Target, the nucleoid-associated protein CFE21_00365 from Bacteroidota (possibly a single domain of it): MFDKLGAAKQMADDVKAKLDTITVTGEAANGQVKVVSTGNRKITEVTVDESLLNPVNKEELEDLLVIATNRALELAENVSESEMRAMMSSMMPGLGGLFGK

Starting binder, a nanobody numbered sequentially along its chain: QVQLVETGGGLVQAGGSLRLSCAASGNIGGRNIMGWYRQAPGKQRELVAAISRSGTTYYADSVQGRFTISRDNAKNAVYLQMNSLTPEDTAVYFCNARVLDRYGGGSLYNYWGQGTQVTVSS

Structure prediction before any mutation:
């Protein structure tokens, strides 16, 4: 039990560390607004095309940021789920047959 | 499909005034910015004035204090009152609508009118 618990913790730590090295990008307005997140849903970069930096564009930019941010977070969640599933499968290759049947 | 139709251009003496109008036909959606660009012969098209749906405005430095942009959201129309005109204001003026597709993909679409000539004689 202790060895299995320690191994599971190490694999979870390894997935978290791997997800820190993976980035995803949510975009809006054909790339004029970009939000970059790690696989752990940490936003690391926001870029806005200079043509959008005018007070008349305030509401438009706010909407675009919401769109791009939510896209980045969704992509990060998808990557996190995929990496966790792959780790569980490699750690317990026969488990799916035992529970999924 | 969206079409923009400009009216109000013409010939005017320096110091005079003109009022440009532009109305959108078709559905331009809820989030949009309307404005006016101009292009003089041999020059690049430049933004003159813009107004958001909530009423926030922008004016180029060259027209600040002389031009006033306004809009009618119910008609999807934009207006440019041009006062104290000088020969340097001579150009083709284009109506523009920039529309955000909030629900379909987060894309910005630009619609342009055909342009209306403004000529300011000395």
């Amino acid at each position: 039990m202790f060895d299995k618990l320690g191994a599971a913790k190490q694999m979870a730590d390894d997935v978290k560390a791997k997800l820190d090295t993976i980035t995803v990008t949510g975009e809006a307005a054909n790339g004029q607004v970009k939000v970059v997140s790690t696989g752990n849903r940490k936003i690391t970069e926001v870029t806005v095309d200079e043509s959008l930096l005018n007070p008349v564009n305030k509401e438009e930019l706010e909407d675009l940021l919401v769109i791009a941010t939510n896209r980045a977070l969704e992509l990060a969640e998808n990557v996190s789920e995929s990496e966790m599933r792959a780790m569980m499968s490699s750690m317990m290759p026969g488990l799916g047959g035992l529970f999924g049947k | 499909q969206v079409q923009l139709v400009e009216t109000g251009g013409g010939l005017v003496q320096a110091g005079g005034s003109l009022r440009l109008s532009c109305a959108a036909s078709g559905n331009i959606g809820g989030r949009n910015i309307m404005g006016w660009y101009r292009q003089a012969p041999g020059k690049q098209r430049e933004l003159v004035a813009a107004i958001s749906r909530s009423g926030t405005t922008y004016y180029a430095d060259s027209v600040q204090g002389r031009f006033t942009i306004s809009r009618d959201n119910a008609k999807n129309a934009v207006y440019l009152q041009m006062n104290s005109l000088t020969p340097e204001d001579t150009a083709v003026y284009f109506c523009n609508a920039r529309v955000l597709d909030r629900y379909g993909g987060g894309s910005l679409y630009n619609y342009w009118g055909q342009g209306t000539q403004v000529t300011v004689s000395s």

The site lay mostly on a helical stretch of the target, from P55 to R71, where acidic E59, E60, E62 and D63 sat among hydrophobic V56, L64 and I67. Loop residues such as A29 and N54 bordered it. The starting nanobody met the acidic residues with R31, R98 and R102, covered target V56 with I33, A50, T56 and Y58, and reached target A29 and R71 with a glycine-rich part of CDR3. All structures and outcomes here were computed, and none was measured in a laboratory.

The first mutant, R98H, left predicted binding about the same. In CDR3, R98 had formed a salt bridge with target E60 and a hydrogen bond to target N57. Histidine only hydrogen-bonded to E60, and binder I33 lost its contact with that glutamate. The salt bridge therefore seemed replaceable, and the starting design remained the running best.

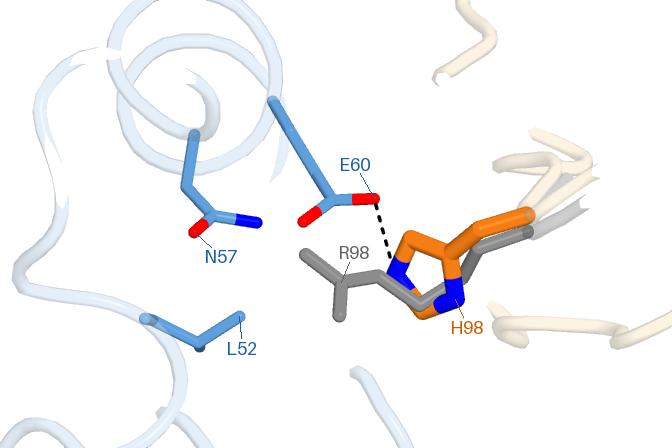
R98H near target L52, N57 and E60, with the old side chain in gray, the new one in orange and target residues in blue. Each close-up shows one of several predicted models, with close polar atoms joined by dashes; the text counts only contacts that most of the models share.

G106Y had a strongly negative predicted effect and was dropped. This CDR3 glycine had made a backbone-to-backbone hydrogen bond with target A29, whereas the mutant could not be placed with confidence. So close an approach of two main chains may leave no room for a ring.

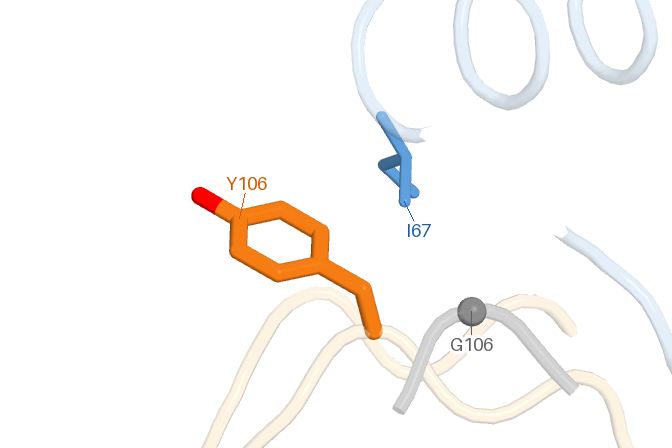
G106Y, shown with target I67.

With I33N, in CDR1, predicted binding was essentially unchanged. Isoleucine had rested against target V56, N57 and E60, while asparagine hydrogen-bonded to N57 and the backbone of V56. Binder R31 also shifted its packing from target E59 to D63. Polar bonds apparently made up for the lost nonpolar contact, but I33 stayed.

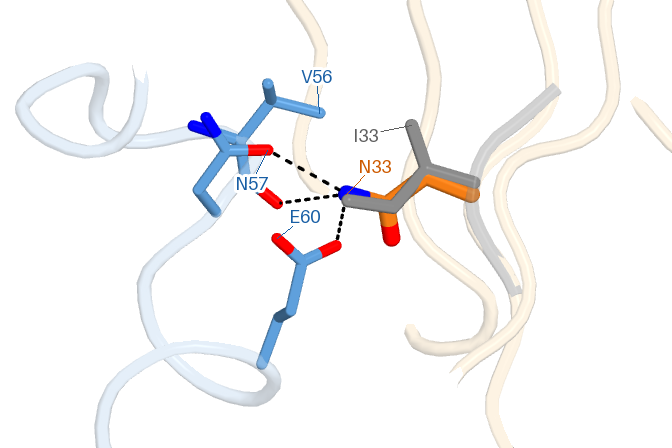
I33N beside target V56, N57 and E60.

G106N reduced predicted binding and was set aside. No reliable pose emerged to show what became of the glycine's bond to target A29. Asparagine cost less than tyrosine had, consistent with crowding, though the loop may also need a backbone shape that glycine adopts most easily.

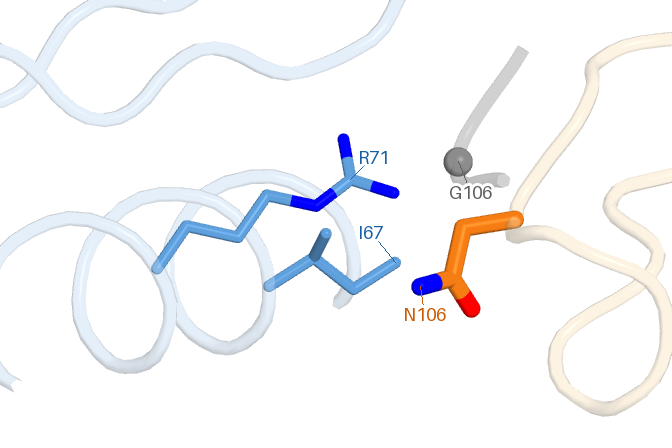
G106N, shown with target I67 and R71.

The CDR3 mutant L100I+R102P improved predicted binding and became the running best. I100 kept the leucine's contacts with target D63 and L64 and added E60. P102 gave up the arginine's salt bridge to D63 and made no lasting contact, while binder R31 traded its salt bridge with target E59 for one with E62. Closer packing or a stiffer loop could account for the gain, but neither mutation was tested alone.

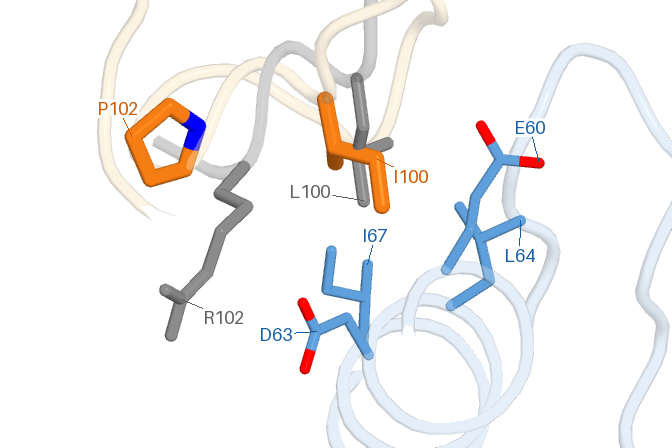
L100I+R102P with target E60, D63, L64 and I67.

For I51E, the predicted effect was sharply negative, so I51 was retained. This CDR2 residue had only grazed target V56, and the mutant had no dependable pose. Position 51 usually points into a nanobody's core, where a charge could disturb the support for CDR2.

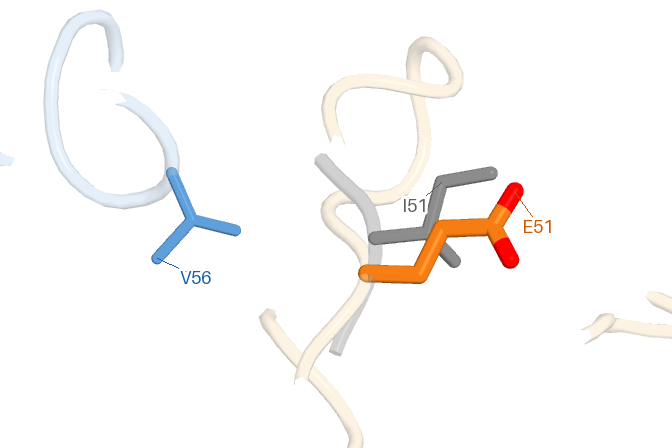
I51E near target V56.

S54K, also in CDR2, lowered predicted binding and was not kept. Serine had hydrogen-bonded to target E59. Lysine lay against that glutamate and bonded to it through the backbone, without forming a salt bridge. Binder S52 gained a hydrogen bond to E59, but R31 lost its salt bridge to target E62, which may have outweighed it.

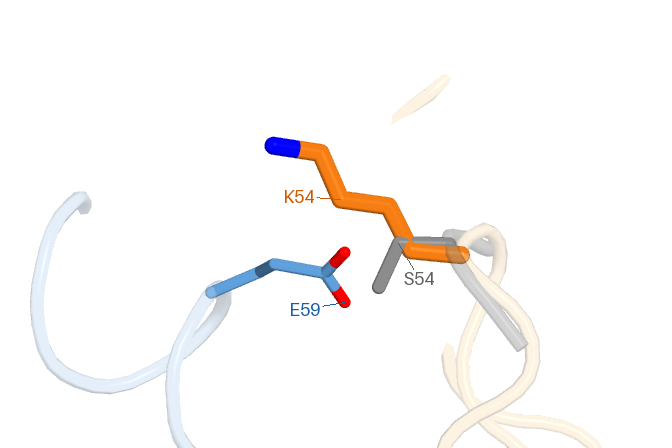
S54K beside target E59.

G105T made no real difference to predicted binding, and the running best stood. Like glycine, threonine hydrogen-bonded to target R71 through its backbone, and binder G104 gained a similar bond. This CDR3 position evidently had room for a side chain.

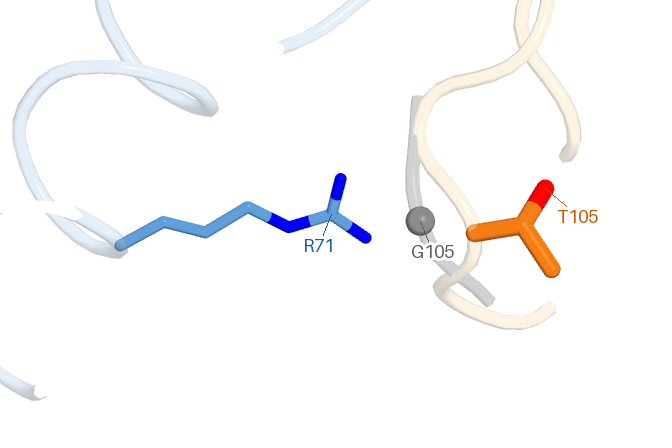
G105T with target R71.

Under G105Y, predicted binding again held about level, so the mutation was not adopted. The backbone bond to target R71 disappeared, and tyrosine merely brushed target E27, A28 and I67. That bond appeared dispensable in this setting, and even a large ring was tolerated.

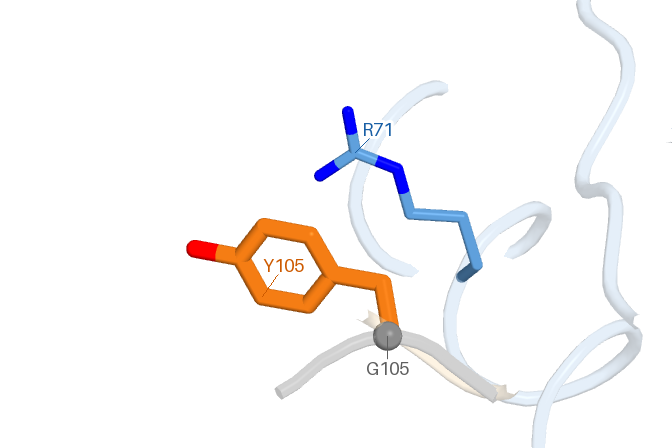
G105Y with target R71.

R98K greatly reduced predicted binding and was discarded. Arginine had engaged target N57 and E60, but the lysine mutant gave no trustworthy pose. Since histidine had been tolerated, positive charge was unlikely to be the main requirement. The position may prefer a flat, hydrogen-bonding group, which arginine and histidine share and lysine lacks.

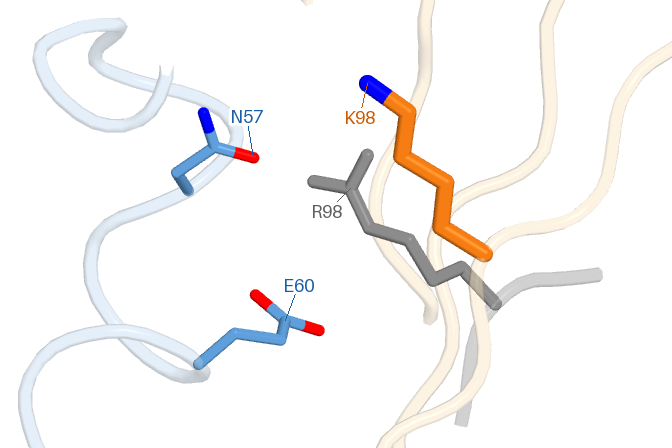
R98K near target N57 and E60.

The predicted effect of I33P was negative, and isoleucine stayed. Its contacts with target V56, N57 and E60 gave way to an uncertain pose. Because asparagine had been accepted, the likelier problem was proline's constrained backbone and missing amide hydrogen at the end of CDR1.

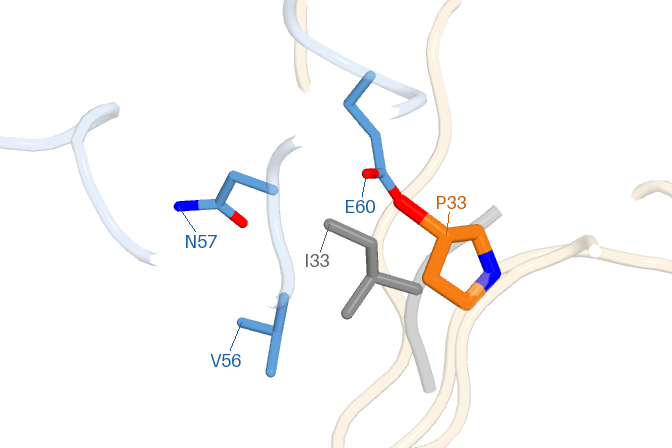
I33P near target V56, N57 and E60.

Y58K, in CDR2, improved predicted binding and was carried forward. In the running best, tyrosine had lain against target V56 alone, while lysine reached both V56 and N54. Binder R98 also gained packing against target E60 and lost its hydrogen bond to N57. A flexible chain may fit this edge of the site better than a ring, and no salt bridge from the lysine was seen.

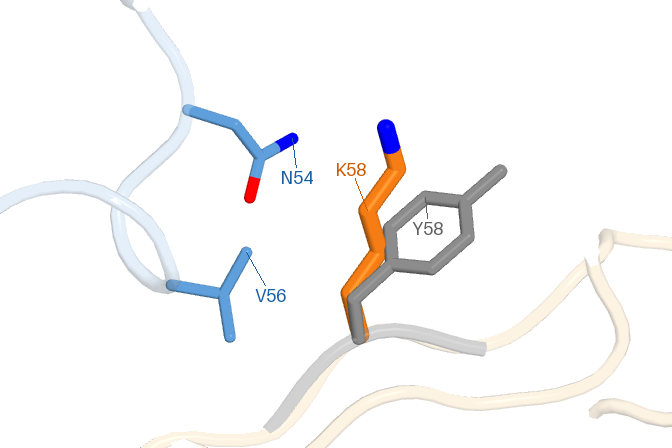
Y58K beside target N54 and V56.

With I51L, predicted binding fell, and the mutation was rejected. Both isomers only skimmed target V56, and binder G104 even gained a backbone bond to target R71, so the contacts did not explain the loss. Together with I51E, it suggested that isoleucine's shape mattered within the nanobody.

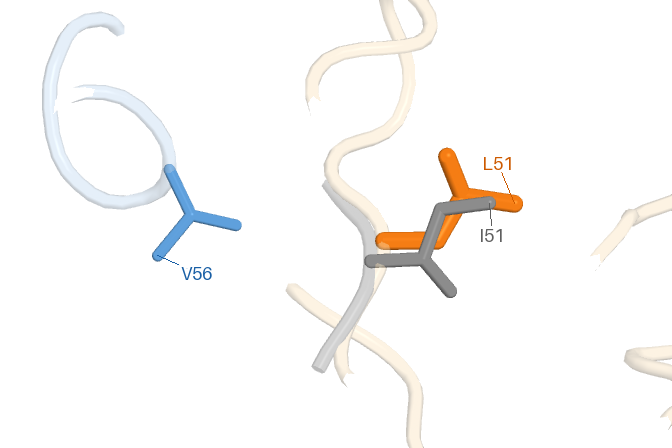
I51L near target V56.

K58Q+S107T left predicted binding roughly where it was and did not replace the running best. Glutamine contacted target N54 and V56 as lysine had, and in CDR3 threonine, like serine, only lightly met target A29 and N30. Binder R98 lost its packing against target E60. Position 58 may not need a charge, although the two mutations could have offset each other.

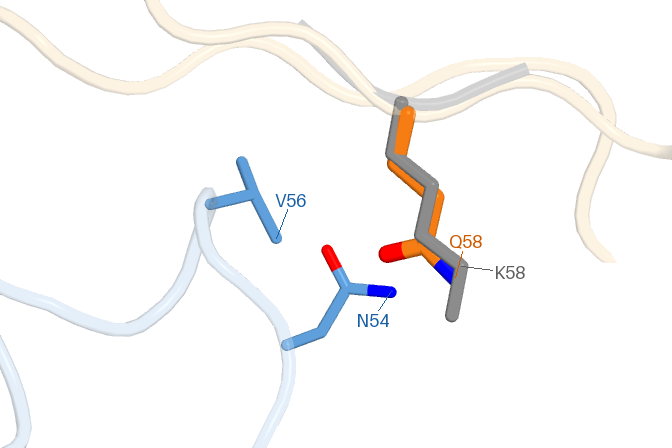
K58Q beside target N54 and V56.

I28L, in CDR1, had a positive predicted effect and joined the running best. Neither residue made a stable contact with the target, and the only change noted was that binder R98 stopped packing against target E60. The contacts offered no explanation, though an influence on the shape of CDR1 was possible.

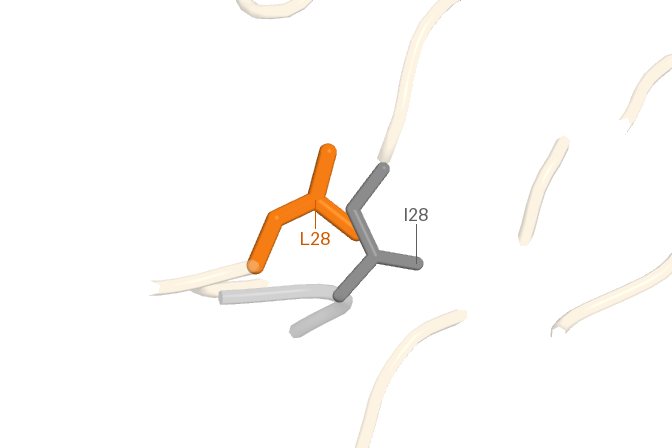
I28L, with no target residue close enough to be drawn.

G106F cut predicted binding sharply, and glycine was kept. In place of the pose with a backbone bond to target A29, there was again no convincing model of the complex. Phenylalanine fared like tyrosine, which pointed to the ring's bulk more than to the hydroxyl.

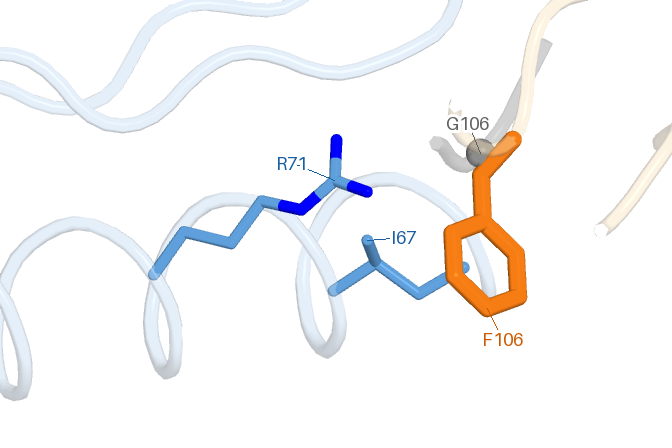
G106F, shown with target I67 and R71.

G105P improved predicted binding, giving a new running best. Proline preserved the backbone hydrogen bond to target R71. Binder P102 now lay against target I67 and bonded to R71 through its backbone, and binder I33 gained contact with target N57. As threonine and tyrosine had been neutral here, the benefit plausibly came from proline holding CDR3 in a suitable shape.

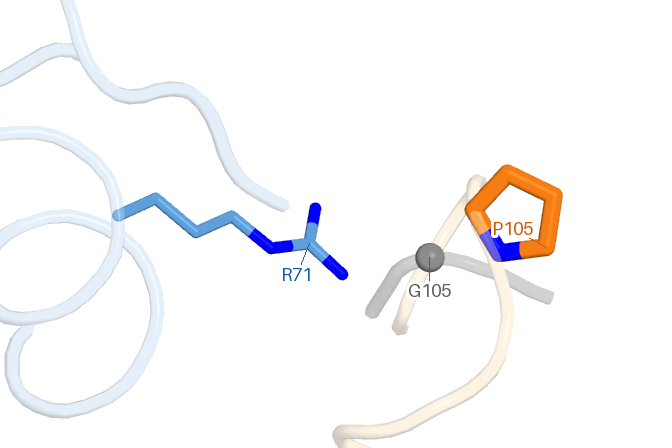
G105P with target R71.

For L108Q, in CDR3, the predicted effect was strongly negative, and leucine remained. It had nestled against target A29, E60 and L64. Glutamine still touched A29 and L64 but hydrogen-bonded to E60 instead. Binder R98 gained contacts with target N57 and E60, while I33 lost its packing on N57 and P105 its bond to target R71. The new hydrogen bonds probably could not repay the cost of placing an amide against a nonpolar patch.

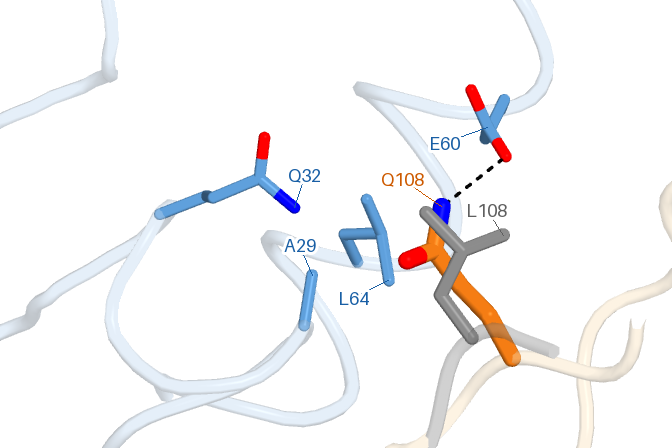
L108Q among target A29, Q32, E60 and L64.

The best design overall carried I28L+Y58K+L100I+R102P+G105P. Its interface was modelled with confidence, and its predicted binding was far better than that of the start.

Final sequence: QVQLVETGGGLVQAGGSLRLSCAASGNLGGRNIMGWYRQAPGKQRELVAAISRSGTTKYADSVQGRFTISRDNAKNAVYLQMNSLTPEDTAVYFCNARVIDPYGPGSLYNYWGQGTQVTVSS

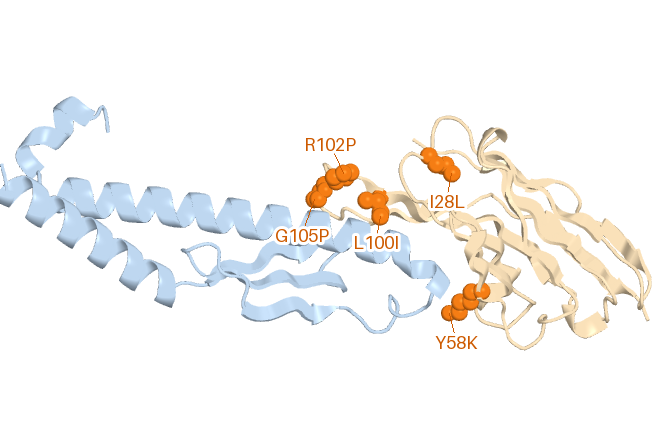
The final complex, with the target in pale blue, the binder in pale orange and side chains that differ from the start as orange spheres.

For this target, the predictions favored a CDR3 that brought nonpolar side chains to the helix and its own backbone to the neighboring loop. That meant L108 against target A29 and L64, I100 beside L64, and glycine at 106 bonding to A29. They also favored proline at 105, with the backbone of binder P102, G104 and P105 engaging target R71, although I100 and P102 were only assessed as a pair.

Along the acidic face, the preferred arrangement had binder R31 at target E62 and D63, small polar S54 at E59, and arginine or histidine at 98 facing E60. Around target V56, position 33 accepted isoleucine or asparagine, and 58 favored lysine over tyrosine, with glutamine a possible alternative. R31 and T56, which covered target P55 and V56, were never varied. Isoleucine at 51 and leucine at 28 were preferred despite little or no contact.

The predictions argued against side chains at 106, especially aromatic ones, and against glutamine at 108, proline at 33 and replacing I51. They also disfavored lysine at 54 or 98, so facing an acidic residue was not reason enough to choose it.